Mutating an antibody Fv against a glutathione transferase

The target was an animal glutathione transferase, from a family of enzymes that attach glutathione to reactive compounds.

Target sequence: MAAEKELIKLGYWMTRGLAQSIRLLLKYTGTEFENITYTRAEAPSFSTEEWTSVKHTLGLPFPNIPYLIDRDIKITQSNAILAYLGCKYNLCYGLQK

Starting Fv: VH: QVQLQQSGAELVRPGTSVKISCKASGYTYLDYDIGWVKQRPGHGLEWIGDIDIESGSANYNEKFKGKATLTADTSSSTAYMQLSSLTSEDSAVYFCATGHDDNIYWGQGTTLTVSS VL: DIQMTQSSSSFSVSLGDRTTITCKASEDIHNLLAWFQQKPGNAPRLLISGFFVLQTGVPSRFSGSGSGKDYTLSITSLQTEDVATYYCQQQYNFPMTFGGGTKLEIK

Predicted complex (target, then binder):
């Protein structure tokens, strides 16, 4: 019987952009996460169909990218994601002393 | 520099329909949603729904199903909200809004007056 | 739908005063609450995003706090340009819902 794991999911473009600080924070803390990337078409279409075909299936209140999903906590806006993760690790820090 | 430009004020009669536009500029890619908000004095702000400009897929606040219909024209980067069976309760300022790079950009608002 | 309540519809405050605006959610929204400022004739402006992040260009005299269902916007040393209506918005569940607004006026 396999134990259920619910990894933090981080979604963004296959670029550094707004998600890079988030990816680095998760790696720095040793947090295992699912790094979900999407690609965008170049000119002339600039299509984002890979993202837009799934964006409304994720349960985000207003779908946007980057997004982070941690069980029932669903966040867009990169600075809010960073603040959430910073708080989450600060809460755990005191328990390890 | 994302900008949203809404169509002008409307004065309409009860029982008719109206279509408000919201033209987006300053985007390179098509990955944005246009949300719509109703504002009446004494009633605050209400989220009506949102539409994906690329796919035309919309989500509606249940309160506005049957009242509002959201559509989009991807080639012109324009979202539309049609309000039907108008009553005095529909008189309000309507805003479109979009998120980009951790900010929220708003249209200038469209005043709708429903008057006999 | 998650109901957002701002118990005071307006305050009269003096310049330089500290003031707070409260917002209560009908259920836990896990700090996914935003604050908007709206001046007459303008669209709303995002001041504070979820987890109390102050937006770029917003003066540091604004701050957000709270947890669970109870949230506050603080303004220290009130300035004339802070005269506005302030709305909270939960961003935890669709549809994103707003409080009724709190108007700040100068005495």
């Amino acid at each position: 019987m396999a134990a259920e794991k619910e990894l933090i999911k981080l979604g963004y473009w296959m670029t550094r952009g707004l998600a890079q600080s988030i990816r680095l924070l998760l790696k720095y803390t040793g947090t295992e996460f699912e790094n979900i990337t999407y690609t965008r078409a170049e000119a002339p279409s600039f299509s984002t169909e890979e993202w837009t075909s799934v964006k409304h299936t994720l349960g985000l209140p207003f779908p946007n990218i980057p997004y982070l999903i941690d069980r029932d906590i669903k966040i867009t806006q990169s600075n809010a994601i960073l603040a959430y993760l910073g708080c989450k690790y600060n809460l755990c820090y005191g328990l390890q002393k | 520099q994302v900008q949203l430009q809404q169509s002008g004020a409307e004065l309409v009669r009860p029982g008719t329909s109206v279509k408000i536009s919201c033209k987006a500029s300053g985007y390179t890619y098509l990955d944005y949603d246009i949300g719509w908000v109703k504002q009446r004095p004494g009633h605050g702000l209400e989220w009506i729904g949102d539409i994906d400009i690329e796919s035309g897929s919309a989500n509606y606040n249940e309160k506005f199903k049957g009242k509002a219909t959201l559509t989009a024209d991807t080639s012109s980067s324009t979202a539309y909200m049609q309000l039907s069976s108008l009553t005095s309760e529909d008189s309000a300022v309507y805003f479109c809004a979009t998120g980009h790079d951790d900010n929220i950009y708003w249209g200038q608002g469209t005043t709708l007056t429903v008057s006999s | 739908d998650i109901q957002m309540t701002q118990s005071s519809s307006s305050f009269s405050v003096s310049l330089g005063d500290r003031t707070t605006i409260t917002c209560k959610a009908s259920e836990d929204i896990h700090n996914l609450l935003a604050w908007f400022q709206q001046k007459p004739g303008n669209a709303p402006r995002l001041l504070i995003s979820g987890f109390f992040v102050l937006q770029t260009g917003v003066p540091s005299r604004f701050s957000g706090s709270g947890s669970g269902k109870d949230y506050t916007l603080s303004i220290t040393s009130l300035q004339t340009e802070d005269v506005a209506t302030y709305y909270c918005q939960q961003q935890y569940n669709f549809p994103m819902t707003f409080g009724g607004g709190t108007k700040l006026e100068i005495k």

The site spanned several loops and helices. The heavy chain faced target Phe46, Thr48, Lys55, Phe62 and Ser78, while the light chain covered Pro61 and the stretch from Asp72 to Ile75. Numbering runs sequentially along each chain, without an antibody scheme. Every structure and effect here was computed from a predicted interface, and none was measured. The baseline means the best design so far.

1. Heavy D31N came with light F51H. Heavy Asp31 had touched target Trp13 and Thr48, and light Phe51 had rested on target Ile75 and Tyr84. Predicted affinity fell sharply. No reliable pose emerged, so either the lost charge or the more polar ring could have been responsible.

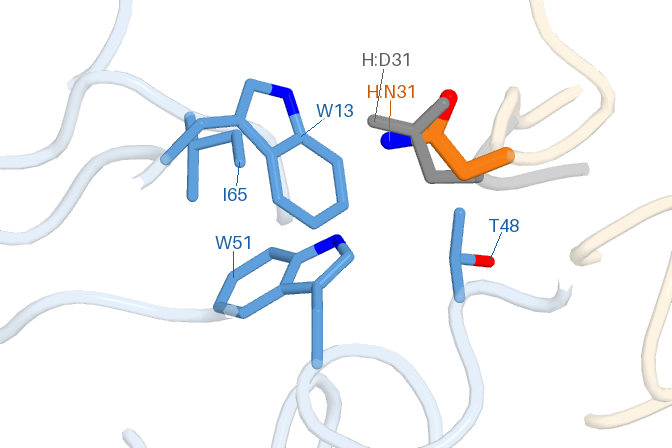
Heavy D31N near target Trp13, Thr48 and Trp51, with the old side chain gray, the new one orange and the target blue. Only one of the repeated predictions is pictured each time, with dashes for its possible hydrogen bonds; a bond that most other predictions lack is treated as absent in the text.

2. Heavy D31K reversed the charge beside target Trp13 and Thr48, and light L32F enlarged a leucine touching target Ile75. The swap left a much weaker predicted binder. Its placement was uncertain, leaving charge and crowding as possible causes.

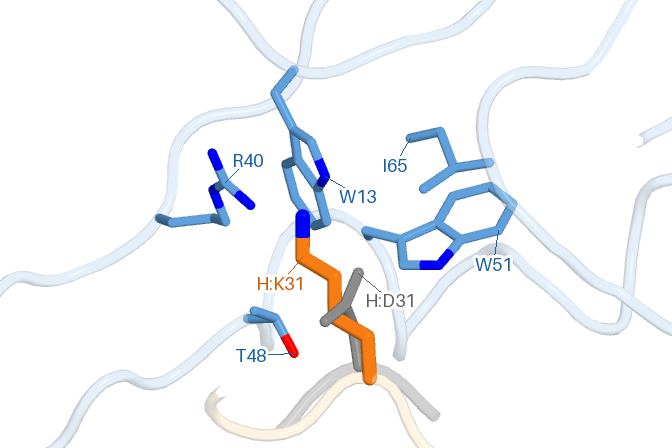
Heavy D31K laid onto the earlier design's pose, near target Trp13, Arg40 and Thr48.

3. Heavy D52S removed a salt bridge to target Lys55, and light Y92R replaced a tyrosine hydrogen-bonded to target Asp72. The pair helped predicted binding and became the baseline. Heavy Ser52 still hydrogen-bonded to Lys55, while light Arg92 formed a salt bridge with Asp72 and bonded to its backbone. The new charge pairing plausibly helped, though neither mutation was isolated.

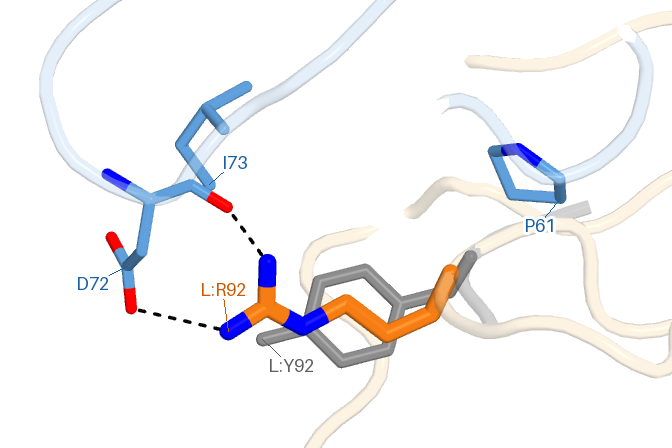
Light Y92R beside target Pro61, Asp72 and Ile73.

4. Heavy S55Y enlarged a serine grazing target Thr52, and light R92N replaced the partner of target Asp72. According to the prediction, this variant held the target less well. Heavy Tyr55 packed and hydrogen-bonded against Thr52, but light Asn92 only brushed target Pro61. The lost salt bridge probably outweighed the gain.

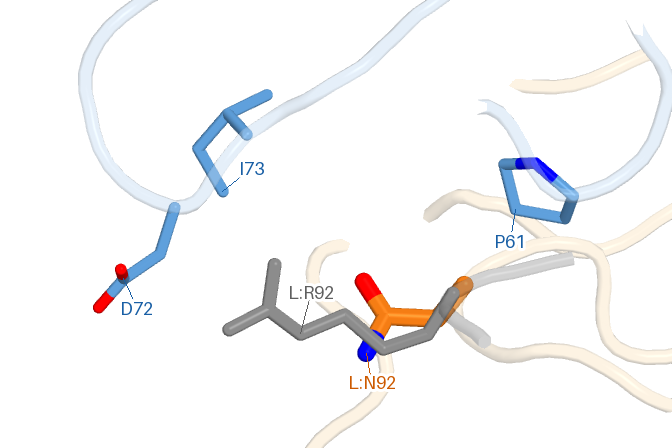
Light R92N near target Pro61, Asp72 and Ile73.

5. Next came heavy S52G and D102Y. Heavy Ser52 had bonded to target Lys55, and heavy Asp102 to target Gln77, Ser78 and Asn79. Modelled affinity dropped steeply, with no dependable pose. A carboxylate suits backbone amides near the start of a helix, and tyrosine would struggle to replace it, although the glycine may also have hurt.

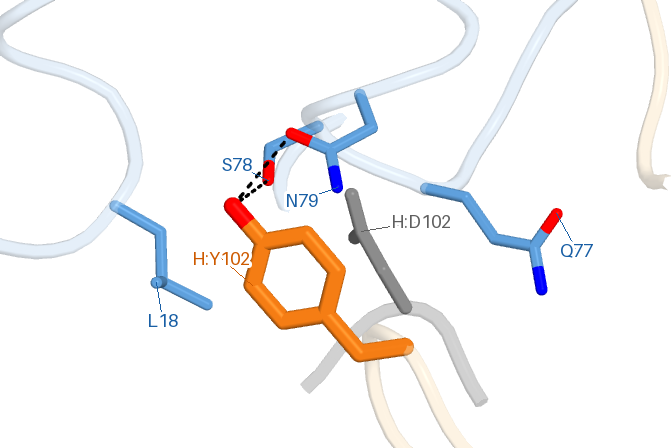
Heavy D102Y beside target Gln77, Ser78 and Asn79.

6. Heavy D33R replaced an aspartate contacting target Lys55, His56 and Phe62, while heavy G99Y enlarged a glycine just reaching target Phe62 and Asn64. The result was a far weaker predicted binder that could not be docked convincingly. Arginine may have repelled Lys55, and two large side chains may have crowded Phe62.

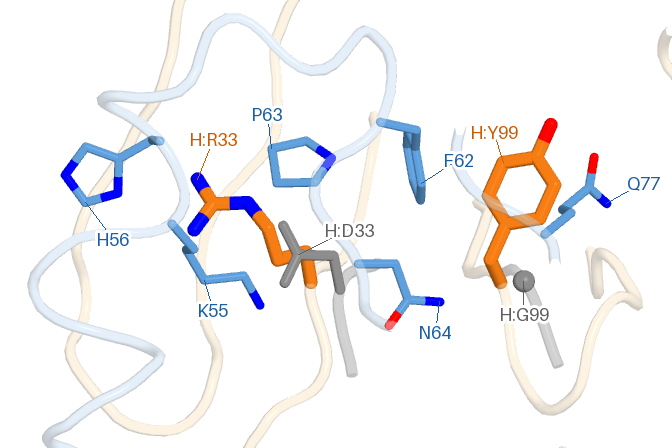
Heavy D33R and G99Y around target Lys55, His56, Phe62 and Asn64.

7. Heavy S57D and light Q91H changed residues with only glancing contacts, to target His56 and to target Pro61 and Gln77 respectively. Together they badly hindered predicted binding. No trustworthy pose resulted, and the old contacts did not explain the loss.

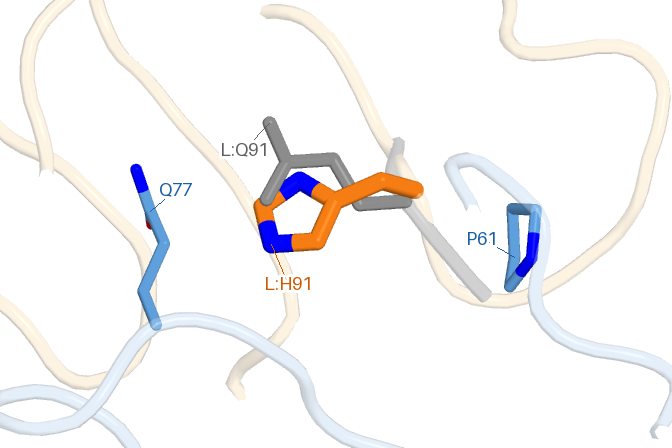
Light Q91H near target Pro61 and Gln77.

8. Heavy G35L and D101N altered residues at the fringes of target Phe62 and Leu18 respectively. The model had this variant holding about as well, and the baseline stayed. Heavy Leu35 packed on Phe62, but heavy Asp33, Trp47 and Asp50 stopped doing so, suggesting an even trade. Heavy Asn101 remained peripheral.

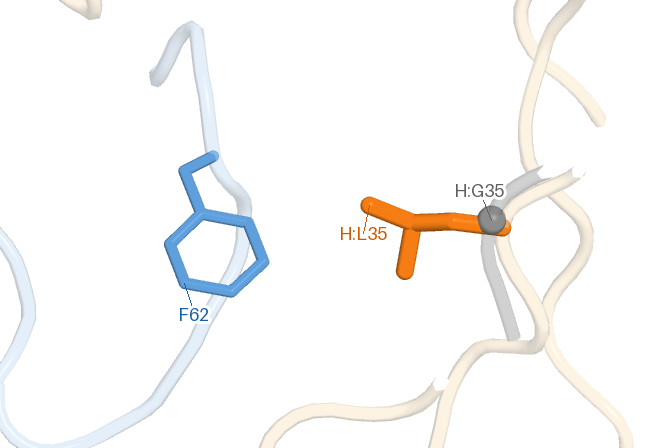
Heavy G35L beside target Phe62.

9. Heavy L30E changed a leucine skimming target Phe46 and Thr48, and heavy E54L removed a glutamate hydrogen-bonded to both the side chain and backbone of Thr48. Computed affinity was greatly lowered, and the pose was unresolved. Leucine's side chain cannot make those bonds, and a charge beside Phe46 may have added to the cost.

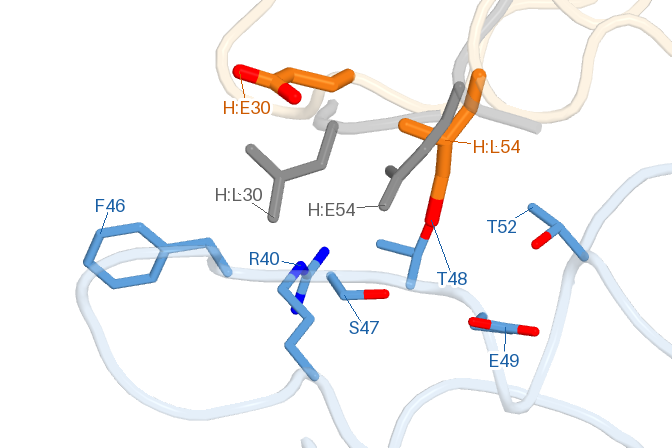
Heavy E54L and L30E near target Phe46, Ser47 and Thr48.

10. Heavy I34N and G35D put polar groups at two positions marginally touching target Phe62. This left an about equally good predicted binder, and it was not kept. Neither new residue contacted the target steadily. Heavy Asp33, Trp47 and Asp50 lost their packing on Phe62, perhaps offset by heavy Ile104 taking it up and heavy Asn59 bonding to target His56.

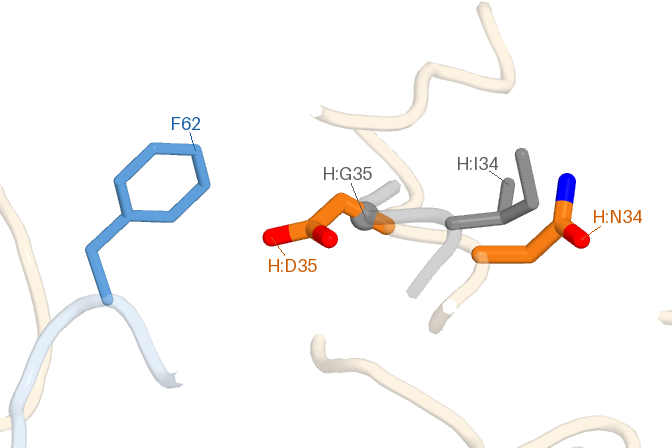
Heavy G35D and I34N near target Phe62.

11. Heavy G99P replaced the glycine near target Phe62 and Asn64, and light F52Y changed a residue with no stable target contact. The combination helped modelled binding and became the baseline. Heavy Pro99 packed on Phe62 and Asn64, light Tyr52 reached target Ala83 and Leu95, and light Phe51 traded target Ile75 for Cys87. Better packing in both regions was a likely reason, and proline may also have stiffened the loop.

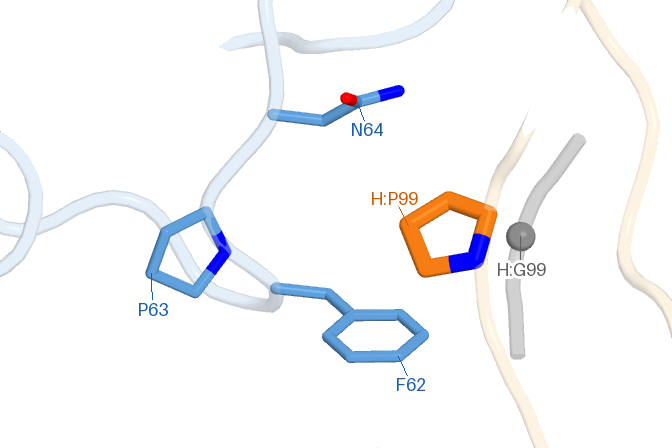
Heavy G99P beside target Phe62, Pro63 and Asn64.

12. Heavy S57D returned, now with light Q91N. Heavy Ser57 had lain against target His56, while light Gln91 brushed target Pro61, Lys74 and Gln77. The predicted hold was essentially unchanged, so the baseline stood. Heavy Asp57 kept the His56 contact and light Asn91 stayed marginal. This cast suspicion on the histidine in variant 7, although the baseline had since changed.

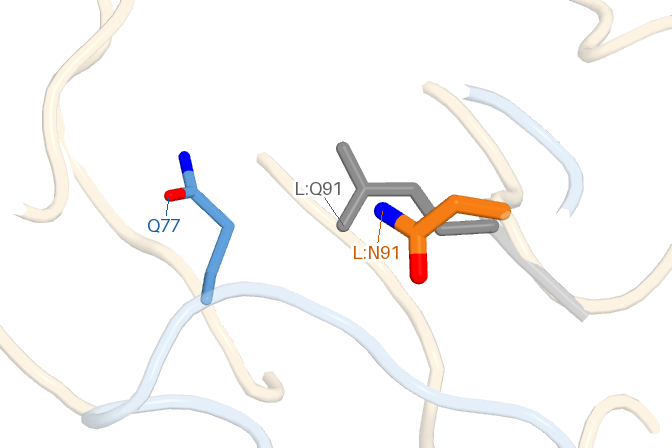
Light Q91N near target Gln77.

13. Heavy D33S was paired with heavy S57D. Heavy Asp33 had salt-bridged target Lys55 and contacted His56 and Phe62, and heavy Ser57 had touched His56. Predicted affinity rose, making this the baseline. Heavy Ser33 hydrogen-bonded to Lys55 and the backbone of target Pro63, while heavy Asp57 bonded to His56 through its own backbone. Heavy Tyr29 and Leu30 also gained bonds to target Glu42 and Phe46 respectively. The smaller serine may have let the loop settle differently, though credit belonged to the pair.

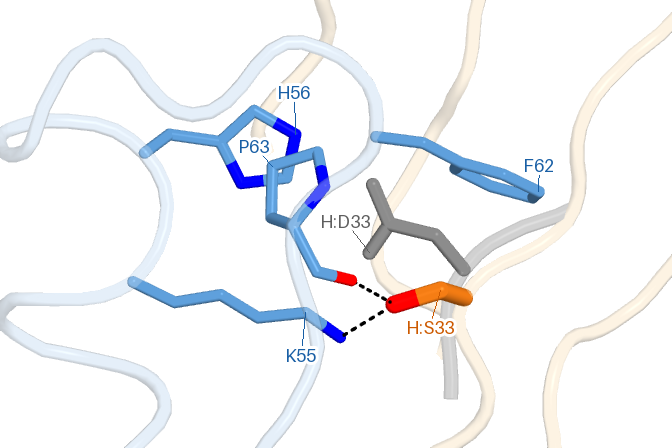
Heavy D33S among target Lys55, His56, Phe62 and Pro63.

14. Light Q91Y enlarged a glutamine barely reaching target Pro61 and Lys74, and light R92H replaced the arginine engaging target Asp72 and Ile73. The swap gave a much weaker predicted binder. Light Tyr91 packed on target Ala80, but light His92 lost the salt bridge. As in variant 4, a shorter, largely neutral residue seemed a poor partner for Asp72, though the ring at light 91 could also have hurt.

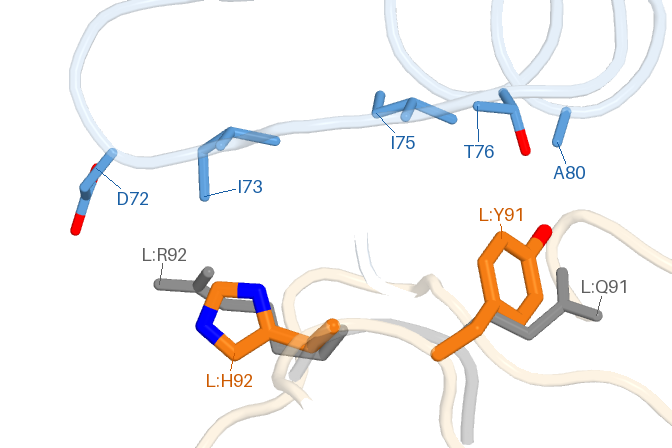
Light R92H and Q91Y near target Asp72, Ile73, Ile75 and Ala80.

15. Heavy T28I and S52E changed residues resting on target Phe46 and Lys55 respectively. They strongly hindered computed binding. Heavy Ile28 kept its contact, and heavy Glu52 packed on target Thr52, Lys55 and His56 without forming a salt bridge. Heavy Tyr29 and Leu30 lost their recently gained bonds, so extra bulk at either position may have displaced that loop.

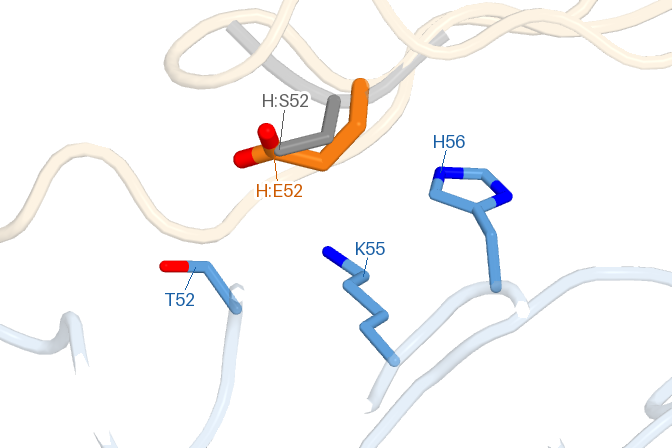
Heavy S52E beside target Thr52, Lys55 and His56.

16. Heavy P99E replaced the proline on target Phe62 and Asn64, and light Y52F removed the hydroxyl from the tyrosine on target Ala83 and Leu95. The prediction had this variant holding less well. Heavy Glu99 hydrogen-bonded to target Asn64, Thr76 and Gln77 but left Phe62, and light Phe52 lost steady contact. The added bonds apparently did not repay the lost packing.

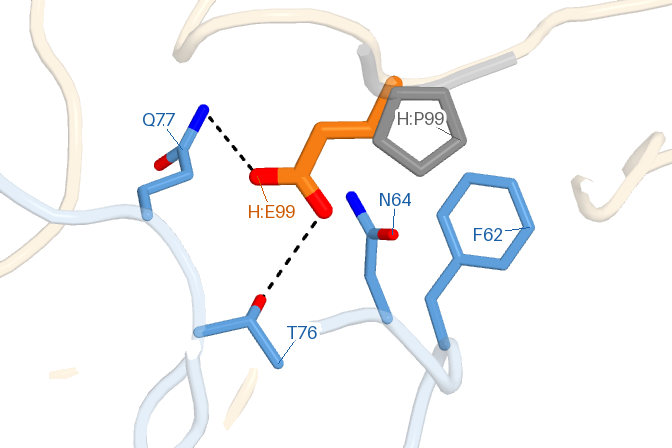
Heavy P99E near target Phe62, Asn64, Thr76 and Gln77.

The best design was variant 13, carrying heavy D33S, D52S, S57D and G99P with light F52Y and Y92R. It was predicted to bind far better than the start, with a confidently modelled interface.

Final Fv: VH: QVQLQQSGAELVRPGTSVKISCKASGYTYLDYSIGWVKQRPGHGLEWIGDISIESGDANYNEKFKGKATLTADTSSSTAYMQLSSLTSEDSAVYFCATPHDDNIYWGQGTTLTVSS VL: DIQMTQSSSSFSVSLGDRTTITCKASEDIHNLLAWFQQKPGNAPRLLISGFYVLQTGVPSRFSGSGSGKDYTLSITSLQTEDVATYYCQQQRNFPMTFGGGTKLEIK

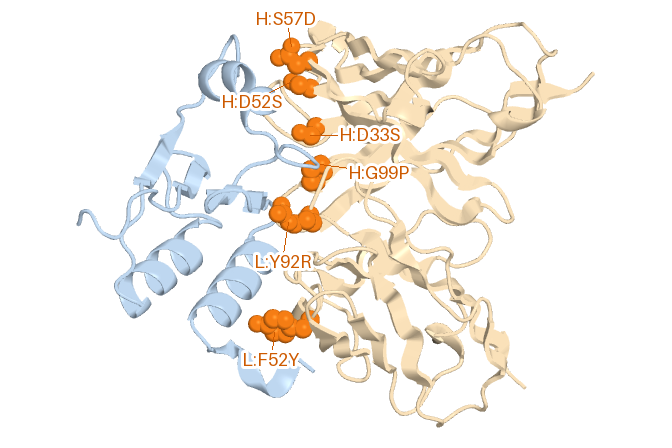
The whole final complex, with the target pale blue, the binder pale orange and side chains that differ from the start as orange spheres.

Since mutations came in pairs, the preferences at single positions remain inferences. The predictions favored a long, positive side chain at light 92 for target Asp72, and small hydroxyl residues at heavy 33 and 52 beside target Lys55, whose salt bridge came from heavy Asp31 in the final model. They also favored keeping carboxylates at heavy 54 and 102, facing the backbone and hydroxyl groups around target Thr48 and Ser78.

Nonpolar packing carried much of the rest. Target Phe62 was surrounded by residues including heavy Trp47 and Pro99 and light Met96, target Phe46 met heavy 28 to 30, and target Leu95 met the aromatic rings at light 51 and 52. The predictions disfavored variants that lost the Asp72 salt bridge, stripped those carboxylates, put long side chains at heavy 33 or 52, or placed rings at heavy 99 or light 91.